Researcher: The target is a SpoVT-AbrB domain-containing protein from Erythrobacteraceae, and this sequence may be only one domain of it: MANHTITASSITVHGRGSLILPFKLRLENGDQIDISARPIFFEVDGVPIREQLLPDPADPLGLILTLERTQIITLGTAPCAFVFVDERRSQEDIYEVLWAGTINRSGYVGTPDEVAG
The starting binder is an antibody Fv, with VH written as HC and VL as LC: VH: EVQLQESGPSLVKPSQTLSLTCSVTGDSITRSFWSWIRKFPGNKLEYMGYILNDGSTNYHPSLKSRISITRDTSKNQHYLQLSSVTTEDTATYYCANMFQGYWGEGTLVTVSA VL: DIVLTQSPATLSVTPGDSVSLSCRASQSVGKYLHWYQQKSHESPRLLIKYASIRMSGIPSRFSGSGSGTDFTLSINSVETEDFGMYFCQQSYNYLKTFGGGTKLEIK

The predicted pose of the binder on its target:
């Protein structure tokens, strides 16, 4: 079982470890768009999460979102709104929302987990 | 370009339901998230709640028993209903996209006998 | 609720003066603090997001600083169009709250 589940409208995180998500955009014909230089941010409403996506070493056309354990533990079981936003033209007051949905951490029995050496 | 417009009655009697519409142009309401905020006399702002892209809602606890936020995606509108109003609900009501900082112009609703 | 306390409540200045507006949070909000301007009969306008990121179209005389509990909005050389209300707002948790506002008015 992967440590997360993604649907068209949701991300569910299944643990307390870091989350690593490749991010790609495609044309209708399936061809991948080069977004590797775009300033794309992931933001979650109501928790302290805002991260710029970084180049994906496995995909020269794509980006990767990394959320650290300390960010993941701020998520609860109740869904929170997220956006992926392209800020290329923010100087023109244009913010392109690429994908929006809800994110939560699945029900998990146990104590909060901190990074152990 | 995203634009938001509030509409509805400007005068509501105590104990009635306040009903407002937010009309959005320039983006689909299913592609983002939409909030209601009100500003009381004396410049106090209060977040009321929002509707998520899956249609679920999140409300300020003090309003939870009286508030309803709904949407009609075919009209690209979302709606605020606040039941059992009193004169303390007199305020300017705004709809907003707080992720991107877009706000409507606001509509003053007065609750008076 | 996270309480945001803005000071001063009113700030009377002459155009050309430089000013600082304070926002203090009742608990740490990291950098998840935003500044709005609202002029009479207008909707709120987002000036600064995440403590220090100036929004597109906002003049460079506006700047924000701070993190945690203490935040400042600075306006270098106030212009006549800057008079109005200024609010801070936190997005650290889902119950988003606003400060009480600072009124910037002409002396």
């Amino acid at each position: 079982m992967a440590n997360h589940t993604i649907t068209a409208s949701s991300i569910t995180v299944h643990g307390r470890g870091s989350l690593i998500l490749p991010f790609k955009l495609r044309l209708e014909n399936g061809d991948q768009i080069d977004i590797s230089a775009r300033p794309i941010f992931f933001e979650v409403d109501g928790v302290p999460i805002r991260e710029q996506l970084l180049p994906d070493p496995a995909d020269p056309l794509g980006l990767i979102l990394t959320l650290e354990r300390t960010q993941i533990i701020t998520l609860g079981t109740a869904p929170c709104a997220f956006v992926f936003v392209d800020e290329r033209r923010s100087q023109e007051d244009i913010y392109e929302v690429l994908w929006a949905g809800t994110i939560n951490r699945s029900g998990y029995v146990g104590t909060p987990d901190e990074v152990a050496g | 370009e995203v634009q938001l417009q509030e509409s509805g009655p400007s005068l509501v009697k105590p104990s009635q339901t306040l009903s407002l519409t937010c009309s959005v142009t320039g983006d689909s309401i299913t592609r983002s998230f939409w909030s209601w905020i009100r500003k009381f006399p004396g410049n106090k702002l209060e977040y009321m709640g929002y509707i998520l892209n899956d249609g679920s809602t999140n409300y300020h606890p003090s309003l939870k028993s009286r508030i309803s936020i709904t949407r009609d995606t075919s009209k690209n509108q979302h709606y605020l209903q606040l039941s059992s109003v009193t004169t303390e609900d007199t305020a300017t009501y705004y709809c907003a996209n707080m992720f991107q900082g877009y706000w409507g112009e606001g509509t003053l609703v007065t609750v008076s006998a | 609720d996270i309480v945001l306390t803005q000071s001063p409540a009113t700030l009377s200045v002459t155009p050309g003066d430089s000013v600082s507006l304070s926002c203090r949070a009742s608990q740490s909000v990291g950098k998840y603090l935003h500044w709005y301007q609202q002029k009479s009969h207008e909707s709120p306008r987002l000036l600064i997001k995440y403590a220090s990121i100036r929004m597109s179209g906002i003049p460079s005389r506006f700047s924000g600083s701070g993190s945690g509990t203490d935040f400042t909005l600075s306006i270098n050389s106030v212009e006549t169009e800057d008079f109005g209300m200024y609010f801070c707002q936190q997005s650290y948790n889902y119950l988003k709250t606003f400060g009480g506002g600072t009124k910037l008015e002409i002396k």
Residues are numbered sequentially along each chain. What does the site look like?

Modeller: It is a greasy patch with a charged rim. HC F33 lies over target A81, F82, V83, A100 and G101, and HC F99 reaches target E43, V44, D45, A81 and V83. LC covers the rim: Y32 and Y50 sit against target P48, I49, E43 and R50, while K49 and K96 form salt bridges with target E87 and D45. Every structure and every ranking here is computed; none of it comes from a binding experiment.

Researcher: Take a variant with HC S32F, HC N53D and LC K31F. How does it fare?

Modeller: It underperforms the starting design by a wide margin in silico, so the start remains the running best. The model finds no trustworthy pose. HC S32 in CDR-H1 and LC K31 in CDR-L1 had no lasting target contact to lose. HC N53 in CDR-H2 did: its side chain hydrogen-bonds to the backbone of target A100 and rests on G101. A charged aspartate may suit that spot less well than a neutral amide, but the three mutations are not separated.

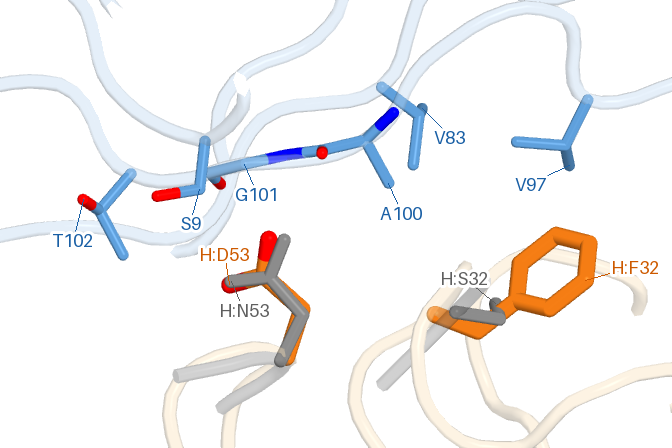
HC N53D and S32F, laid onto the earlier design's pose, with old side chains in gray, new ones in orange and target residues, including V97, A100 and G101, in blue. Only one of the repeated predictions is pictured each time, with dashes for its possible hydrogen bonds; the discussion ignores those that don't recur across predictions.

Researcher: Next, three LC mutations on the starting design: Y50K, S56T and Y92L.

Modeller: Together they are expected to hurt badly, and the running best is unchanged. No reliable pose emerges. In CDR-L2, Y50 hydrogen-bonds to target E43 and covers both E43 and R50, while the S56 side chain hydrogen-bonds to the backbone of target D93. Y92 in CDR-L3 leans on target P48. Lysine at 50 gives up tyrosine's ring and puts a positive charge near R50, a plausible part of the problem.

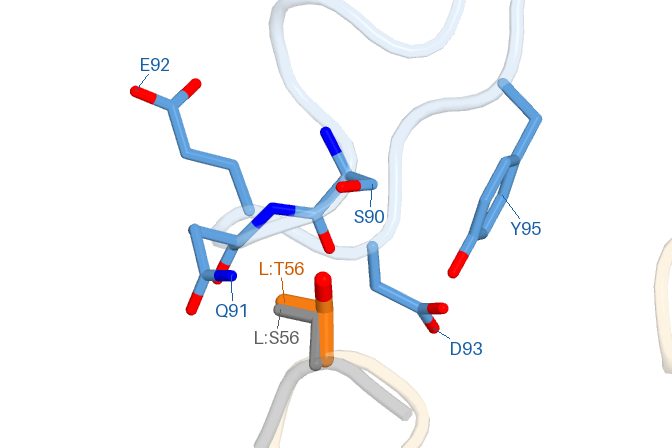
LC S56T, laid onto the earlier design's pose, beside target E92, D93 and Y95.

Researcher: And HC F33L with HC L52N and LC Y50K?

Modeller: This variant also falls far short of the starting design in silico, which stays in place. Again the binding pose is lost. F33 is the broad aromatic contact in CDR-H1, L52 in CDR-H2 touches target A81 and T102, and LC Y50 holds E43 and R50. Polar asparagine is probably a poor match for the greasy surface under L52, though Y50K is present here too, so the blame can't be assigned.

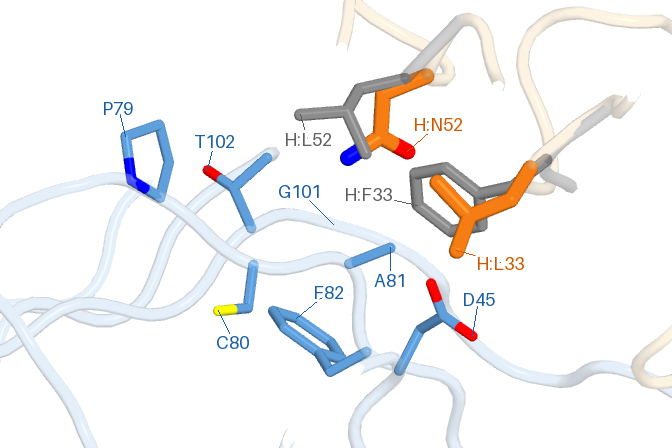
HC F33L and L52N, laid onto the earlier design's pose, near target A81, F82, G101 and T102.

Researcher: What about HC S32F paired with LC I53G, again on the starting design?

Modeller: It underperforms heavily, and nothing is carried forward. The model has no dependable pose for it. The old contacts don't explain so large a drop: HC S32 had no stable partner, and LC I53 in CDR-L2 only grazed target R50.

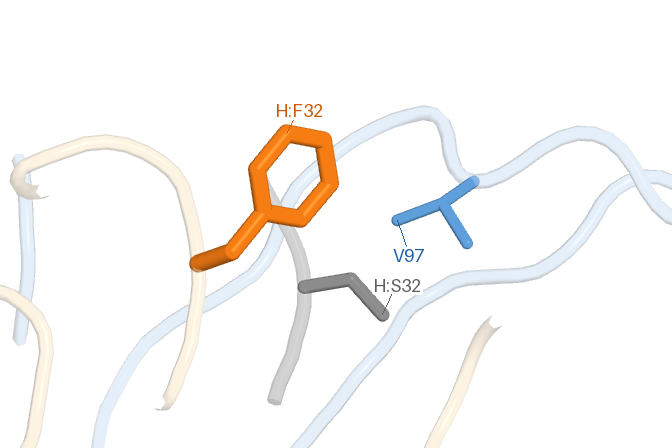
HC S32F in CDR-H1, with target V97.

Researcher: Then LC Y32I with LC I53V?

Modeller: Predicted binding is far worse, so the starting design is still the running best. Y32 in CDR-L1 does two jobs: its side chain hydrogen-bonds to the backbone of target P48 and I49, and it lies against both residues. Isoleucine can offer greasy contact but no side-chain hydrogen bond, which may be why the pose falls apart. I53V is a small trim at a residue that had little contact, but it was not tested alone.

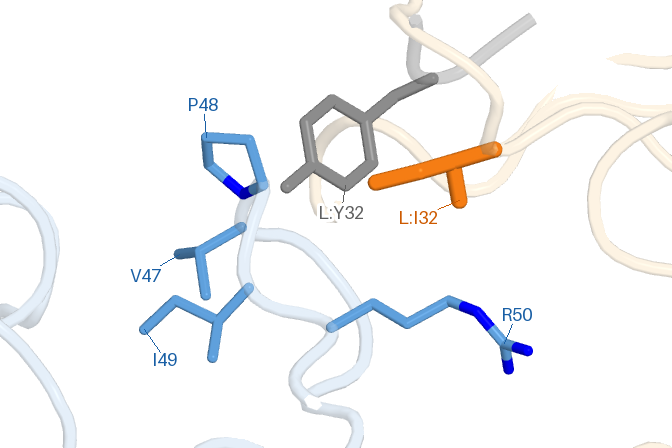
LC Y32I in CDR-L1, with target P48, I49 and R50.

Researcher: Three arginines in LC: K49R, Y50R and S56R?

Modeller: That variant is expected to hurt a great deal, and it is dropped. K49, a framework residue, forms a salt bridge with target E87 while sitting near the like-charged R50. K49R keeps the positive charge, but the other two mutations add more, replacing Y50 at E43 and R50 and S56 at D93. Crowding positive charge around target R50 and R89 is a likely cost, and no credible pose survives.

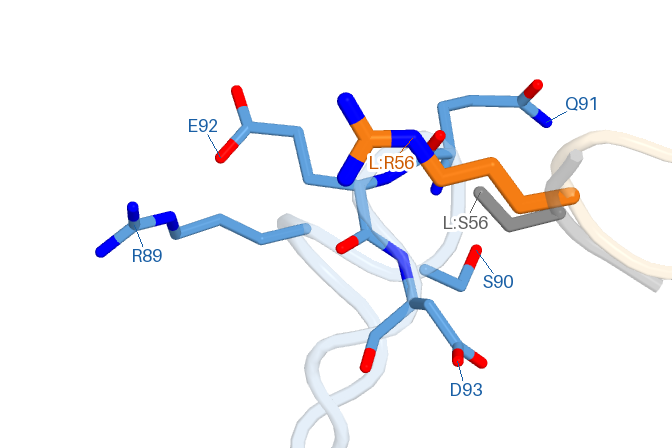
LC S56R, laid onto the earlier design's pose, near target R89, E92 and D93.

Researcher: How about HC R31K, HC F33Y and LC Y50D?

Modeller: It ranks far below the starting design, which stays. HC R31 in CDR-H1 hydrogen-bonds through its side chain to the backbone of target V97, and lysine keeps the charge there. F33Y keeps the ring and adds a hydroxyl. LC Y50D is the harshest swap on paper, since it sets an acid beside target E43, where like charges should repel. The pose is lost, and the trio can't be untangled.

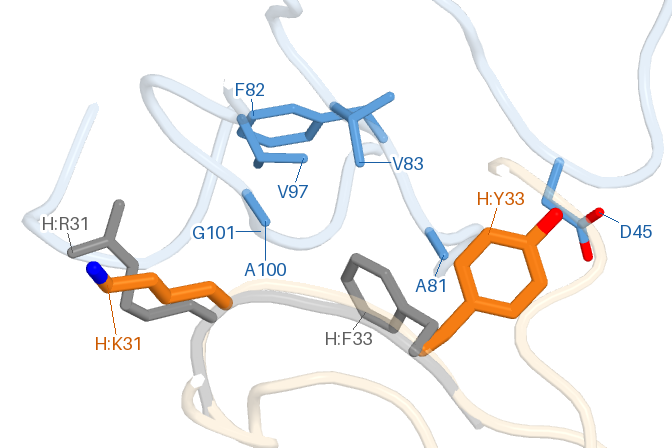
HC F33Y and R31K, laid onto the earlier design's pose, with target A81, V97, A100 and G101.

Researcher: Now HC Y50I with LC Y94V. That is HC position 50, not the LC tyrosine.

Modeller: This one outperforms the starting design in silico and becomes the running best. HC I50 in CDR-H2 only skims target D45, just as the tyrosine did. In CDR-L3, V94 keeps the backbone-to-backbone hydrogen bond with target G46 and adds side-chain contact with it. LC M55 loses its contact with target Y95. A compact greasy side chain may fit well against G46, but the gain belongs to the pair.

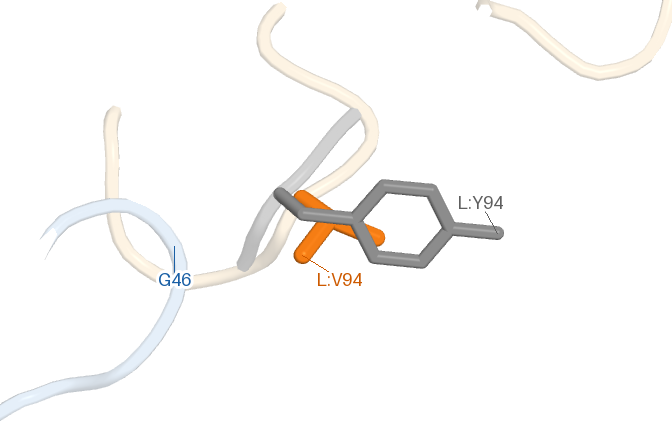
LC Y94V in CDR-L3, with target G46.

Researcher: On that new running best, try HC F33Y, LC G30D and LC Y92L.

Modeller: The variant underperforms, though it keeps a pose, and the running best holds. Y33 still covers target A81, F82, A100 and G101 and gains a side-chain hydrogen bond to the backbone of G101, but it loses V83. LC D30 in CDR-L1 touches nothing steadily, as glycine did before it, and L92 stays against target P48. These contacts don't account for the decline; the extra hydrogen bond simply isn't enough to offset it.

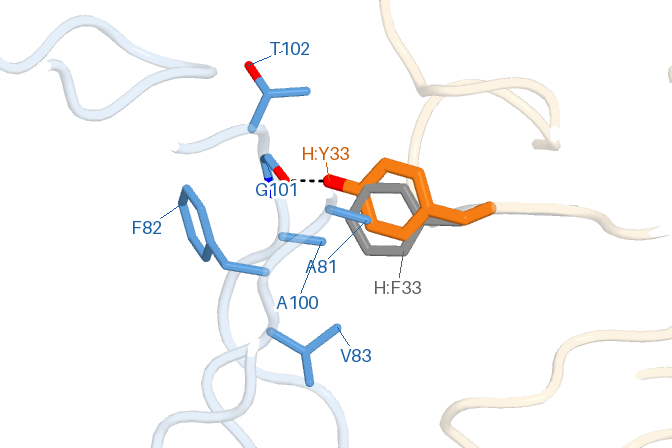
HC F33Y in CDR-H1, with target A81, F82, V83, A100 and G101.

Researcher: And HC F33V with LC K31V and LC I53V?

Modeller: It is expected to hurt, so the running best is kept. V33 holds on to target A81 alone, losing F82, V83, A100 and G101, plausibly because valine is too small to span them. LC V31 makes no steady contact, and V53 merely brushes E87, R89 and R50. Elsewhere, LC K49 trades its salt bridge with target E87 for a hydrogen bond to Y95, and HC L52 leaves A81. HC F99 picks up F82 and LC M55 regains Y95, but the balance is still negative.

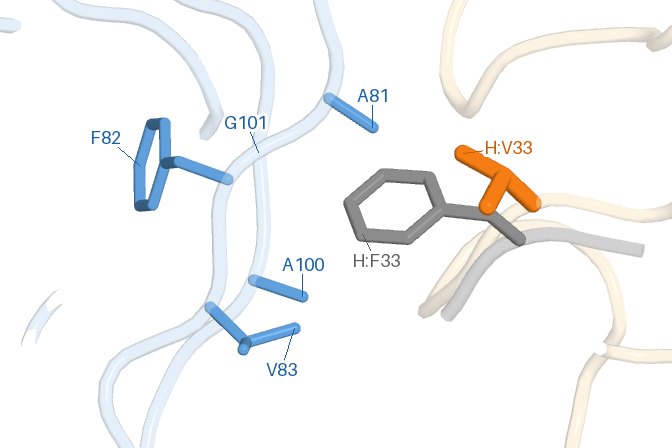
HC F33V in CDR-H1, with target A81, F82, V83, A100 and G101.

Researcher: HC S32F comes round again, this time with HC G55D.

Modeller: The two are neutral in silico: the variant ranks level with the running best and does not replace it. F32 now lies on target V97 and A100, where serine only brushed A100, and HC L52 gains C80. In exchange, HC F33 loses V83, and HC N53 loses both its hydrogen bond to the A100 backbone and its contact with G101. D55 in CDR-H2 touches nothing steadily. New greasy contact seems to be paid for by contacts lost next door.

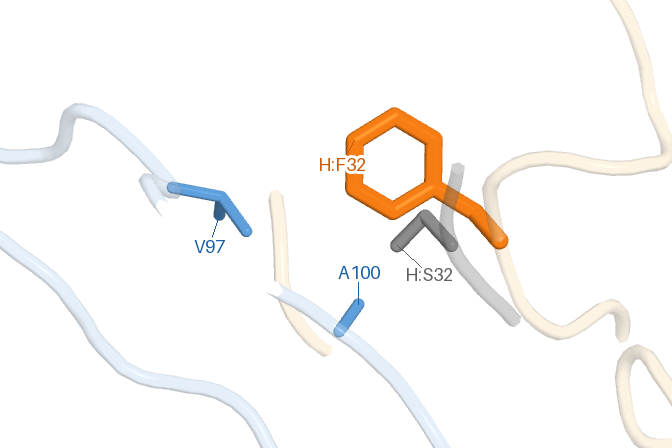
HC S32F in CDR-H1, with target V97 and A100.

Researcher: What do LC Y32N and LC N93G do?

Modeller: They drag the prediction down severely, and the running best stands. Asparagine at 32 can still hydrogen-bond, but it has no ring to lay against target P48 and I49. Set beside Y32I, this suggests the position needs both the ring and the polar group, though each swap had a partner. N93 in CDR-L3 only skirted target G46. No stable pose is found.

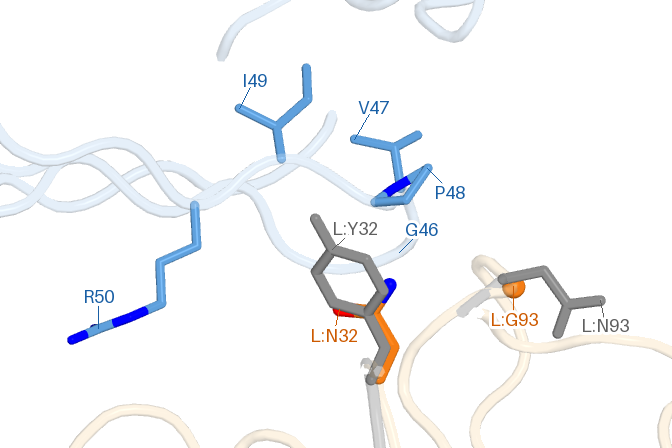
LC Y32N and N93G, with target G46, P48 and I49.

Researcher: Next: HC I29L, HC M98F and LC Y92L.

Modeller: The trio outperforms the running best and replaces it. L29 in CDR-H1 now reaches target V97 and L98, where isoleucine had no steady contact, and its neighbor T30 gains V97. F98 in CDR-H3 touches nothing steadily itself, while HC F99 adds F82. LC L92 keeps its place on target P48. There are losses too: HC F33 gives up F82 and V83, and HC L52 gives up A81. More greasy contact along V97 and L98 is a reasonable explanation, but no single mutation can claim the gain.

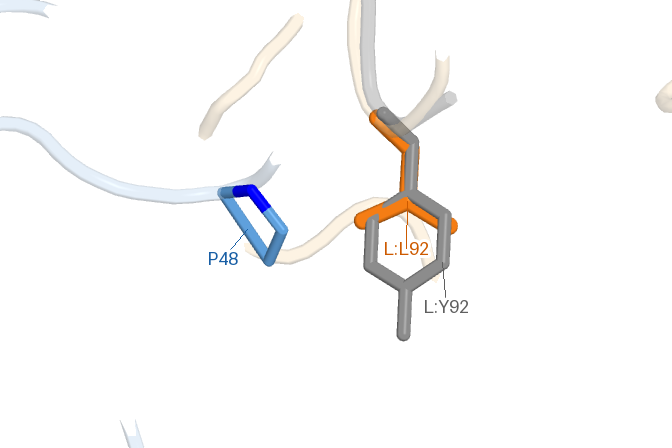
LC Y92L in CDR-L3, with target P48.

Researcher: From there, LC K49L, LC S56R and LC L92I?

Modeller: Predicted binding drops steeply, and the variant is set aside. K49 had been bridging target E43 and E87; L49 loses both and rests on Y95 instead. R56 gives up serine's hydrogen bond to the D93 backbone and only brushes E92 and D93. I92 has a looser hold on P48. In HC, L29 and T30 also lose V97, and L29 loses L98, while L52 gains C80. Losing a positive charge between two acids is probably costly.

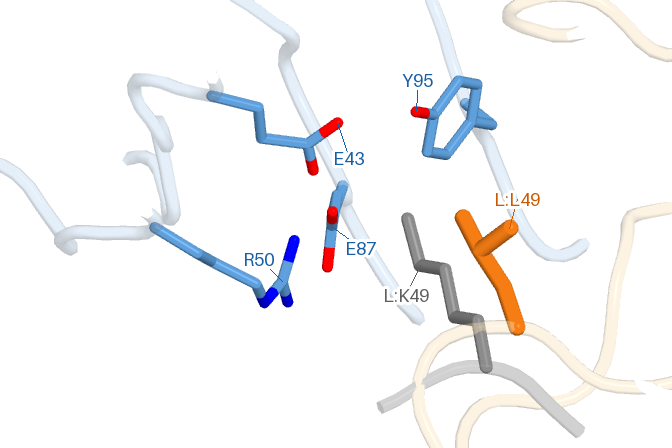
LC K49L in the framework, with target E43, R50, E87 and Y95.

Researcher: Larger HC side chains, then: T30W and F33W, together with D54L.

Modeller: The variant underperforms, and the running best remains. W33 keeps target A81, A100 and G101, so the bigger ring gains no partner there. W30 loses V97, perhaps because it is too bulky for threonine's place. L54 in CDR-H2 grazes S9 where aspartate grazed P79. HC L52 regains A81, but HC L29 loses L98, and the backbone hydrogen bond from LC R54 to target R89 disappears.

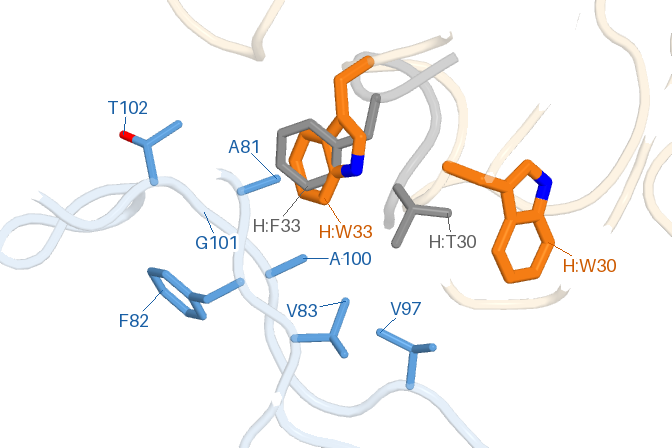
HC F33W and T30W in CDR-H1, with target A81, V97, A100 and G101.

Researcher: And LC I53Q, LC R54Q and LC K96R?

Modeller: It is expected to hurt, and nothing changes hands. Q53 gains a hydrogen bond to target R50, and R96 in CDR-L3 preserves the salt bridge with D45. Q54, however, loses the backbone hydrogen bond to R89. That is the one clear loss, so it may matter, but the trial doesn't isolate it.

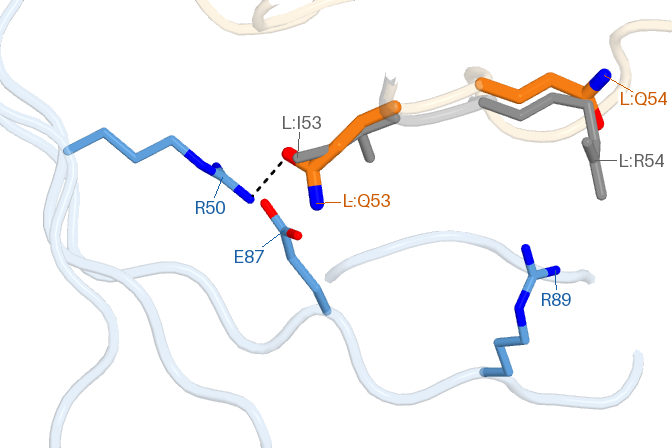
LC I53Q and R54Q in CDR-L2, with target R50, E87 and R89.

Researcher: HC F33D with LC Y50H?

Modeller: This variant underperforms by a wide margin, and the running best is kept. Aspartate puts a charge where F33 lies on target A81, A100 and G101, a poor match for a greasy surface. Histidine at LC 50 is smaller than tyrosine and lacks its hydroxyl. The pose is lost, and the two effects can't be told apart.

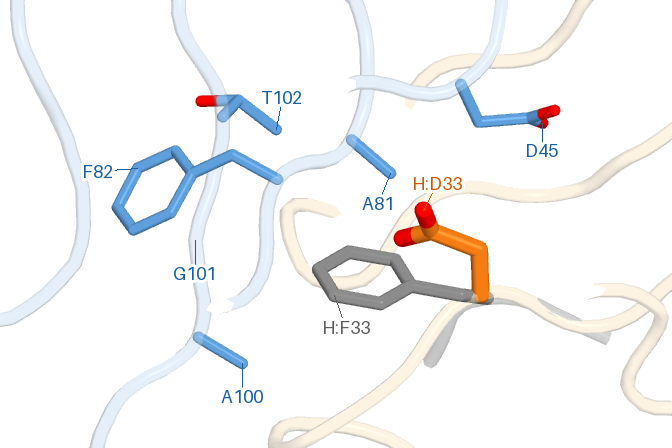
HC F33D, laid onto the earlier design's pose, with target A81, A100 and G101.

Researcher: Which design is the overall best?

Modeller: The one carrying HC I29L, Y50I and M98F with LC Y92L and Y94V. It outperforms the starting design by a wide margin in silico, with a confidently predicted interface: VH: EVQLQESGPSLVKPSQTLSLTCSVTGDSLTRSFWSWIRKFPGNKLEYMGIILNDGSTNYHPSLKSRISITRDTSKNQHYLQLSSVTTEDTATYYCANFFQGYWGEGTLVTVSA VL: DIVLTQSPATLSVTPGDSVSLSCRASQSVGKYLHWYQQKSHESPRLLIKYASIRMSGIPSRFSGSGSGTDFTLSINSVETEDFGMYFCQQSLNVLKTFGGGTKLEIK

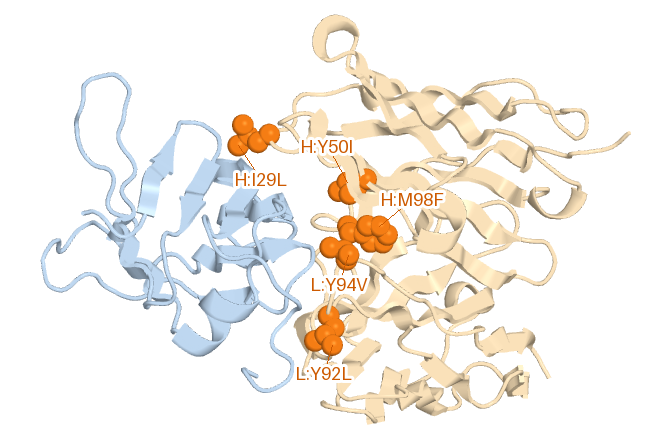
The whole final complex, target in pale blue and binder in pale orange, with side chains that differ from the start shown as orange spheres.

Researcher: So what does this target want from a binder?

Modeller: The predictions favor a greasy HC center and a polar, precisely placed LC rim. At HC 33, phenylalanine is the safest choice: leucine, valine, tyrosine, tryptophan and aspartate all appear in losing variants, always with partners. Tyrosine and tryptophan keep most of the contacts and still lose, so contact alone doesn't settle it. HC F99 spans E43 to D45 and A81 to V83 and was never varied. Leucine at HC 52 and 29 suits the nearby greasy surface, with the benefit at 29 seen only in company.

On LC, keep Y32 for P48 and I49, and Y50 for E43 and R50. Every replacement tried at either position sits in a variant that falls far behind. Keep K49 between E43 and E87, a small serine at 56 beside D93, and a positive charge at 96 for D45. A greasy side chain at 92 on P48 and valine at 94 on G46 both belong to the best design, though Y92L also appears in losing variants.

What to avoid is charge on the greasy center, extra positive charge around R50 and R89, and bulk at HC 30. Since nearly every variant combines mutations, these are leanings to test one at a time, and whether the best design really binds is still unknown.